Our target was a winged helix DNA-binding domain-containing protein from Lachnospiraceae, possibly just one domain of it. Its site combined acidic residues with a small nonpolar patch, spread over helices, strands and loops.

Here is the target: MEIHSIPEAFQTKLRLAILSSLLTGKKSFRELKEITSSTDGNLGAQIKKLDELGYVEIEKAFVNNKPQTTCDITAFGREQFKEYVEMLEKLLKPKN

And here is the starting nanobody: EVQLVESGGGLVQAGGSLRLSCVASGIIVSGRTMAWYRQPPGNERDWVATINRRGTLYADSVKGRFTVSRDNAKNTLYLQMNSLEPEDTATYYCWDDRLKIWGQGTLVTVSS

Co-folded model of the target and the binder:
């Protein structure tokens, strides 16, 4: 992964915040909204885009007879995030 | 109870091919986001490929050589591995993204 060819999924603050928050486990839409301080519409659009790109998966379920949407990072999303971090580390620690 | 059972590993010469299978029970593989990982001897597990409802995604090291597919009638995920290299030697694991479960793994050894 190179700095001039960063995947679309990492190109905005909100998408980075969503992906980084999911590294520690799946989260509900409400939890993600609190973490990212975003609006429902913007957060929903970004999660939908990340799902379309294969970075996250959306699960709809019932908790205490209420519908709840949860979001989780996929194996592909986690690997791409790892490559992004490794690219940044190379920039901080130039070779000899 | 959900189980993933990999098979089809073995010894193969460089340049050869193998097809790995992952038979699922307790879930239906159709439309699920599932992945293949591999663990080279003495190393961490590395992501190889993902299949979801939209298509397939591959690690750069295997693009053009490996293909993920599934047979919904047999509830089975496949990894077709072509043009195998010694660096492909690893234990290969099937993974379900939703349930966060692994299979037992199947060993692939590629000799030069």
């Amino acid at each position: 992964m190179e700095i001039h060819s960063i995947p679309e999924a990492f190109q905005t603050k909100l998408r980075l915040a969503i992906l980084s928050s999911l590294l520690t486990g799946k989260k509900s839409f409400r939890e993600l909204k609190e973490i990212t301080s975003s609006t429902d519409g913007n957060l929903g659009a970004q999660i939908k885009k990340l799902d379309e790109l294969g970075y996250v998966e959306i699960e709809k379920a019932f908790v205490n007879n209420k519908p709840q949407t949860t979001c989780d990072i996929t194996a592909f999303g986690r690997e791409q995030f790892k490559e992004y971090v490794e690219m940044l580390e190379k920039l901080l620690k130039p070779k000899n | 109870e959900v189980q993933l059972v990999e098979s089809g590993g073995g010894l193969v010469q460089a340049g050869g091919s193998l097809r790995l299978s992952c038979v699922a029970s307790g879930i239906i593989v159709s439309g699920r986001t599932m992945a293949w990982y591999r663990q080279p001897p003495g190393n961490e597990r590395d992501w190889v490929a993902t299949i979801n409802r939209r298509g397939t995604l591959y690690a750069d090291s295997v693009k053009g050589r490996f293909t993920v597919s599934r047979d919904n009638a047999k509830n089975t995920l496949y990894l077709q591995m072509n043009s195998l290299e010694p660096e492909d030697t690893a234990t290969y694991y099937c993974w379900d993204d939703r349930l966060k479960i692994w299979g037992q793994g199947t060993l692939v050894t590629v000799s030069s």

Interfaces and outcomes alike were computed, and none was checked by experiment. Numbering runs sequentially along each chain, with no antibody scheme.

At the outset, the binder's R53 and R54 paired with target D51, R98 with target E57, and K100 with target D72. Binder Y37, W47, L57 and D97 gathered around the target's T74, A75 and F76. Each mutant was compared with its parent, the best design so far.

We begin in CDR2, with L to P at position 57, which made predicted binding much poorer. The leucine had rested against target F76, and with proline no reliable binding arrangement emerged. Proline may have both removed that contact and distorted the backbone.

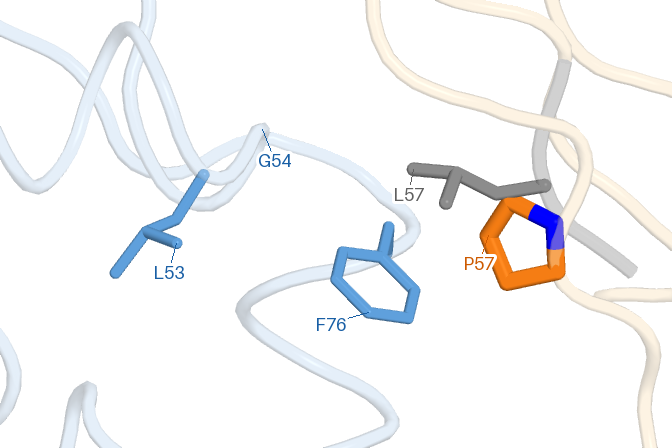
L to P at binder position 57 near target G54 and F76, with the old side chain gray, the new one orange and target residues blue. In every panel, a dashed line is a polar contact in that particular model; some don't hold up in repeat predictions, and the text doesn't count them.

R to F at position 54, with L to I at position 57, was predicted to be far weaker than the parent. The arginine had formed a salt bridge with target D51 and leaned on E52, which a ring suits poorly. Isoleucine also reshaped the side chain facing target F76. The complex became uncertain, and either change could have been responsible.

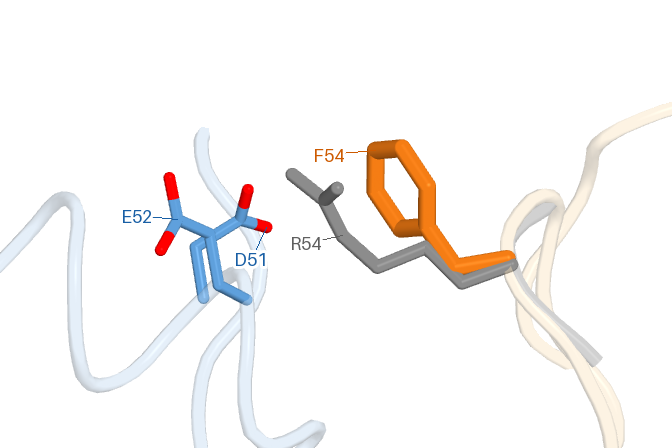
R to F at position 54, overlaid on the parent's pose beside target D51 and E52.

In the mutant with R to S at position 53 and L to R at position 57, modelled recognition was much poorer. No convincing complex formed. One change removed a charge partner for target D51, while the other put a charge where leucine had met target F76.

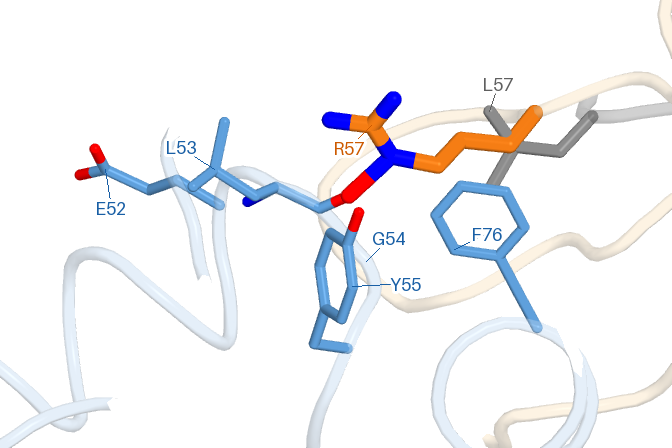
L to R at position 57, near target L53, G54 and F76.

With G to R at position 55 and L to F at position 57, binding was expected to be much better. Glycine had made no steady contact, whereas arginine hydrogen-bonded to the backbone of target E52. Phenylalanine kept the contact with target F76 and reached G54, plausibly because a broad ring covers more surface. Elsewhere, binder T33 met target T74, binder T50 met target F76, and binder R54 bonded to the target's D51 backbone. The credit belonged to the pair, and this mutant became the parent.

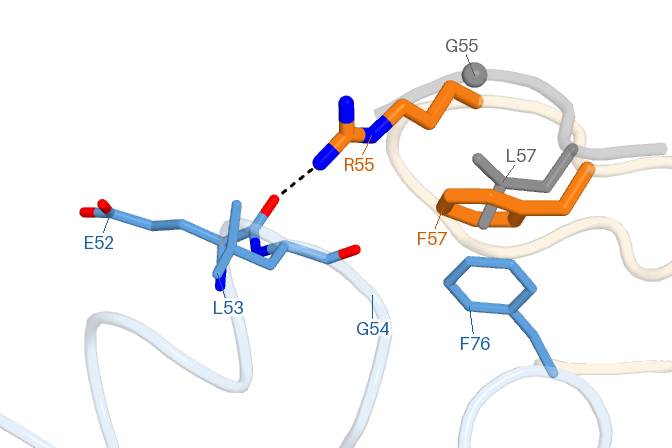
G to R at position 55 and L to F at position 57, with target E52, G54 and F76.

D to E at position 97, in CDR3, gave far weaker predicted binding. Aspartate had sat against target T74 and hydrogen-bonded to the backbone of A75. Glutamate kept the charge but left no dependable pose, suggesting that one extra carbon spoiled the fit.

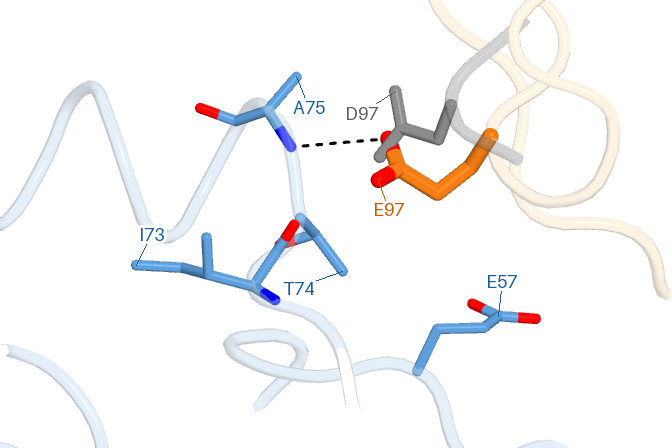
D to E at position 97, beside target T74 and A75.

For T to H at position 50 with R to S at position 53, computed recognition fell sharply. The threonine had touched target F76, and the arginine had paired with target D51. The nanobody found no clear placement, perhaps through crowding, the lost charge, or both.

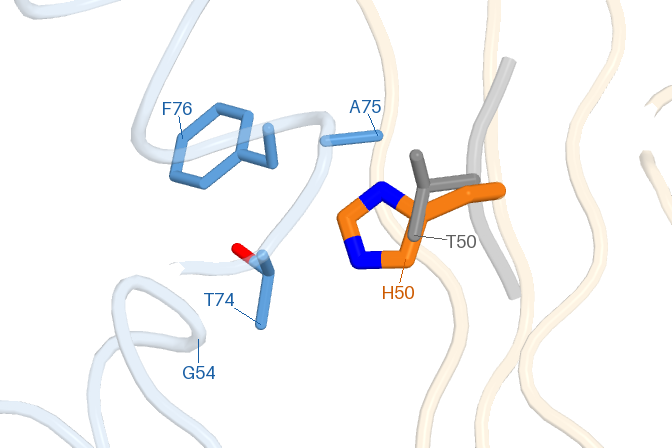
T to H at position 50, near target A75 and F76.

With R to N at position 53 alone, binding was likely to be poorer. The salt bridge to target D51 disappeared, and the shorter, neutral asparagine held no steady contact. That argued for a real contribution from this arginine, even with binder R54 next door.

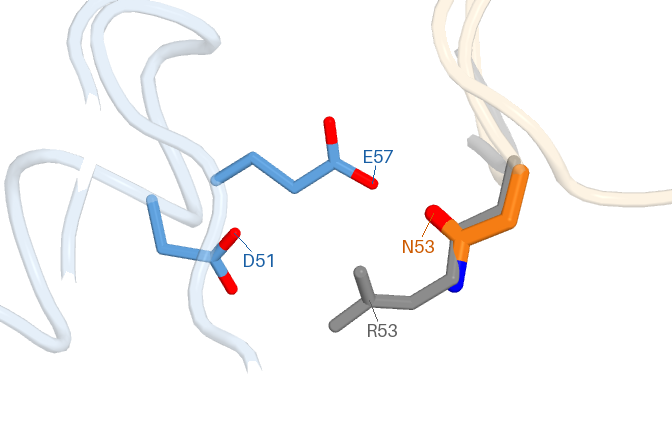
R to N at position 53, with target D51 and E57.

T to I at position 33, in CDR1, together with R to E at position 55, was predicted to be much weaker. Threonine had hydrogen-bonded to target E57 and touched T74, while arginine had bonded to the target's E52 backbone. Neither new side chain could donate such a bond, and glutamate brought negative charge toward an acidic surface. No trustworthy pose remained.

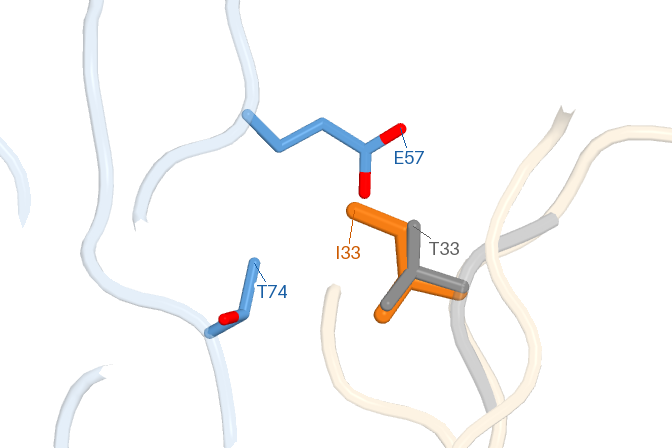
T to I at position 33, overlaid on the parent's pose near target E57 and T74.

In the mutant with T to S at position 50, modelled recognition was better. Threonine had pressed on target F76, whereas serine only grazed A75 and F76. Less contact hardly explains a gain, though dropping a methyl group may have let the neighbors settle. This became the parent, keeping R55 and F57.

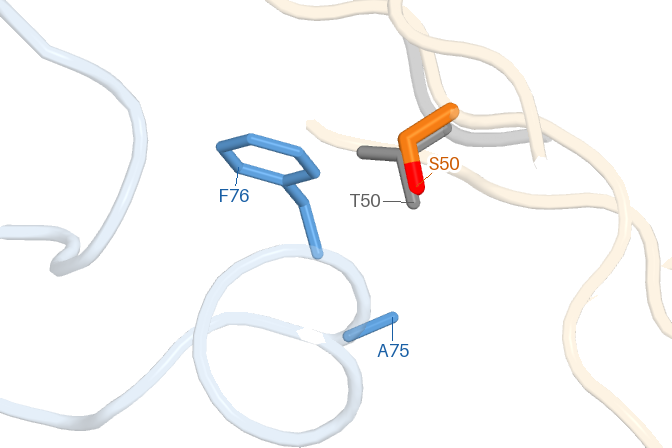
T to S at position 50, beside target A75 and F76.

With K to P at position 100, binding was expected to be far poorer. Lysine had formed a salt bridge with target D72, and without it the placement was unresolved. Proline also constrains the CDR3 backbone, so charge may not have been the whole story.

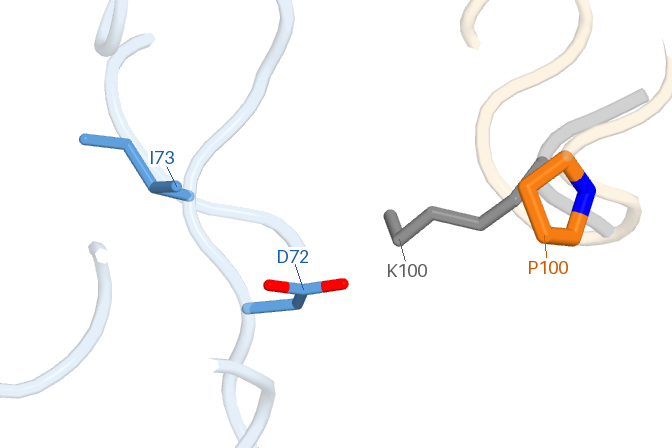
K to P at position 100, overlaid on the parent's pose near target D72 and I73.

S to A at position 50, with R to H at position 53, came out much weaker than the parent in prediction. Alanine lost serine's light contacts, and histidine merely brushed target D51, where arginine had made a salt bridge. Binder R54 and R55 also lost hydrogen bonds to the target backbone, as though CDR2 had loosened.

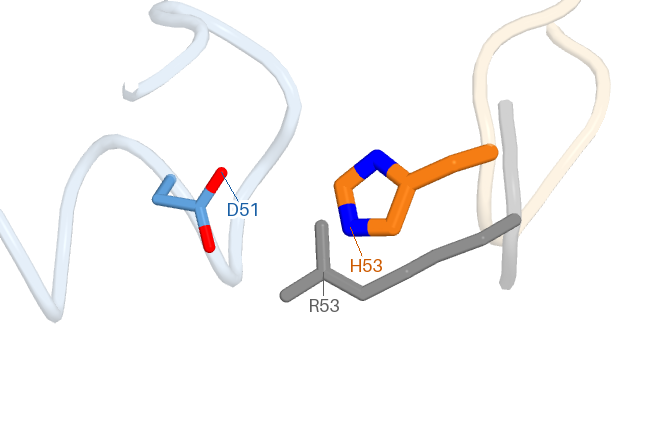
R to H at position 53, facing target D51.

For T to V at position 33 with R to F at position 98, computed recognition was much poorer. Valine kept the contact with target T74 and added E57. Phenylalanine lay against target E59, which arginine had only skimmed. But these contacts put nonpolar groups against acids, and binder W47 lost target A75 while R54 and R55 lost backbone bonds.

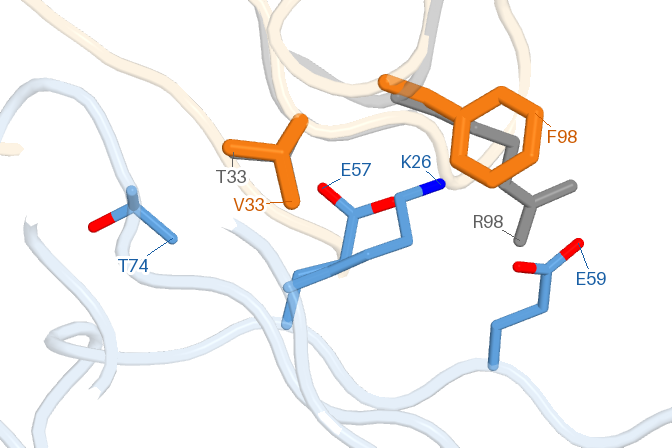
T to V at position 33 and R to F at position 98, with target E57, E59 and T74.

With R to S at position 54 and D to N at position 97, binding was likely to be poorer. Serine gave up arginine's hold on target D51 and E52, and binder R55 lost its bond to the target's L53 backbone. Asparagine lost the packing on target T74 but kept the A75 bond, adding others to E57 and the I73 backbone. Binder R98 also settled on target E59. The gains apparently fell short of the losses, though asparagine was never tested alone.

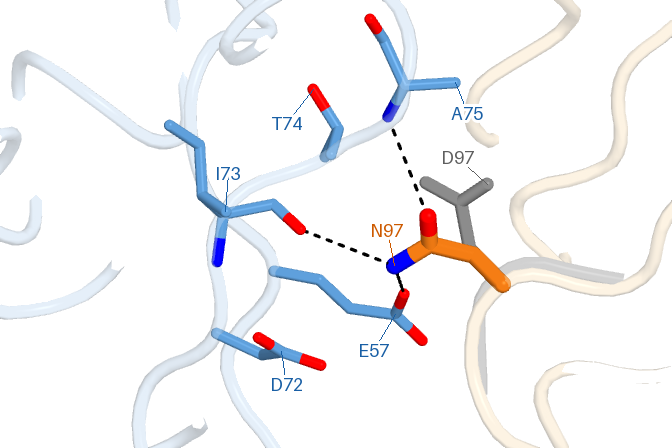
D to N at position 97, with target E57, I73, T74 and A75.

D to I at position 97 was far weaker than the parent in the modelling, with no credible complex. Isoleucine's side chain could not replace aspartate's hydrogen bond to the target's A75 backbone, and its bulk may have crowded T74.

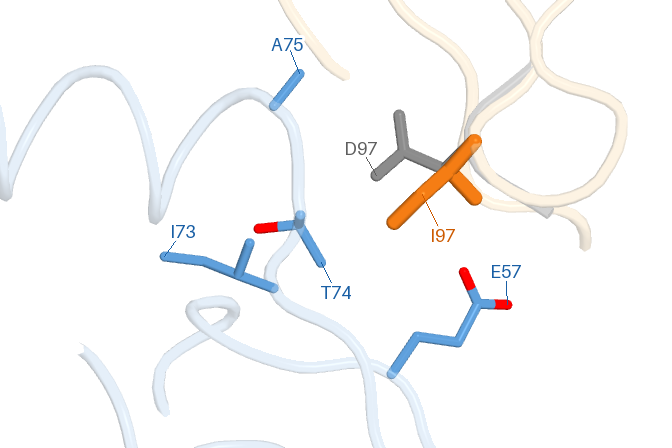
D to I at position 97, overlaid on the parent's pose near target T74 and A75.

In the mutant with D to T at position 97, predicted recognition was also much poorer, and the pose uncertain. Threonine is small and polar, but its branched shape probably could not reproduce aspartate's fit against target T74 and A75.

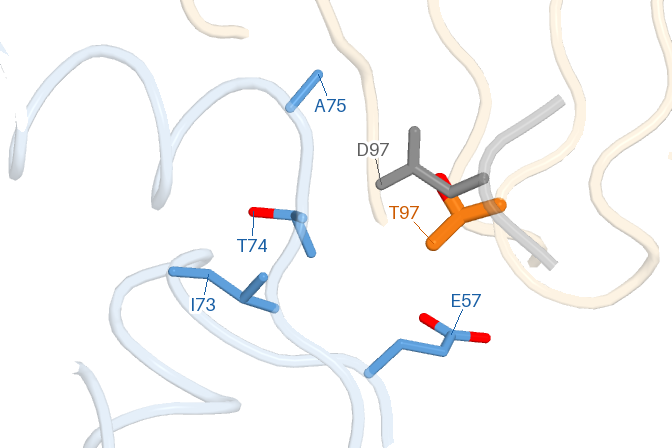
D to T at position 97, beside target T74 and A75.

With S to K at position 50, expected binding dropped steeply. Serine had sat lightly by target A75 and F76, and lysine yielded no stable placement. A long, charged side chain presumably had no room at this nonpolar patch.

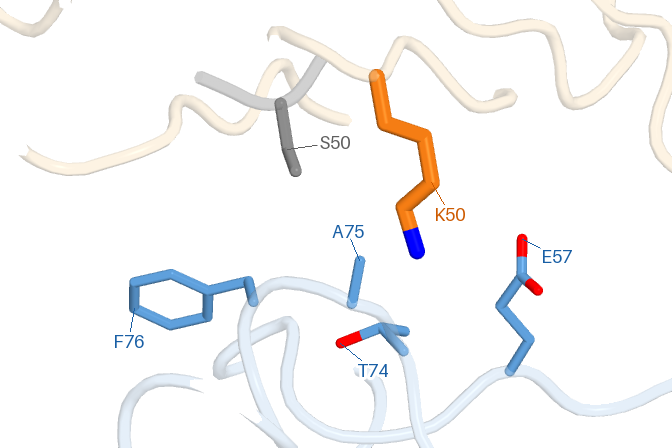
S to K at position 50, near target T74, A75 and F76.

T to H at position 33, with W to L at position 95, was predicted to be much weaker. Histidine lay on target E57, where threonine had rested on T74, and leucine, like tryptophan, scarcely reached target A75. Binder W47 lost target A75, and binder R54 lost both bonds to target D51, suggesting a wider shift.

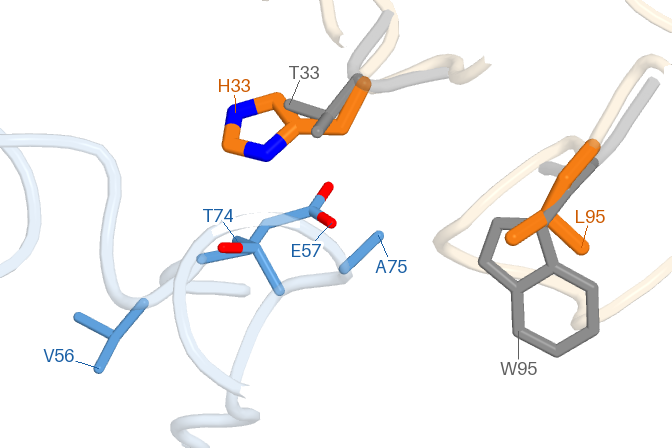
T to H at position 33 and W to L at position 95, with target E57, T74 and A75.

The best design overall therefore carried T to S at position 50, G to R at position 55 and L to F at position 57. Its interface was modelled with confidence, and its predicted binding was far better than at the start.

Here is its sequence: EVQLVESGGGLVQAGGSLRLSCVASGIIVSGRTMAWYRQPPGNERDWVASINRRRTFYADSVKGRFTVSRDNAKNTLYLQMNSLEPEDTATYYCWDDRLKIWGQGTLVTVSS

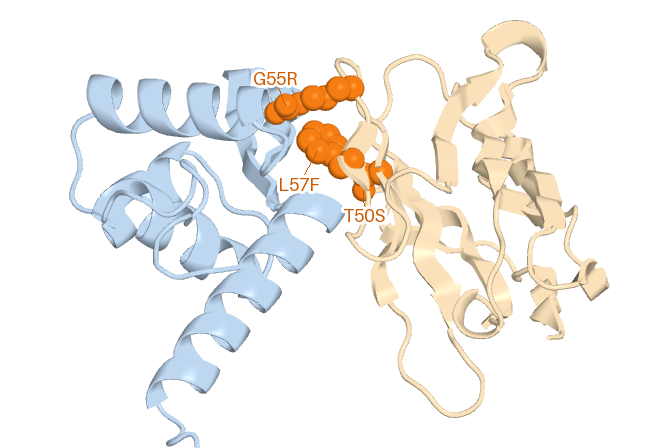
The final complex, with the target pale blue, the binder pale orange and the changed side chains as orange spheres.

So what did this target want? The predictions favored arginines at binder positions 53 to 55, meeting the target's D51 and nearby backbone, and lysine at 100, opposite target D72. Around target A75 and F76 they favored aromatic cover from binder Y37, W47 and F57, although the first two were never varied, with a small serine at 50. Against target T74 they favored keeping threonine at binder position 33 and aspartate at 97, which also bonded to the target's A75 backbone. They argued against removing the CDR2 positive charges, bulk at 50, longer or branched side chains at 97, and proline at 57 or 100.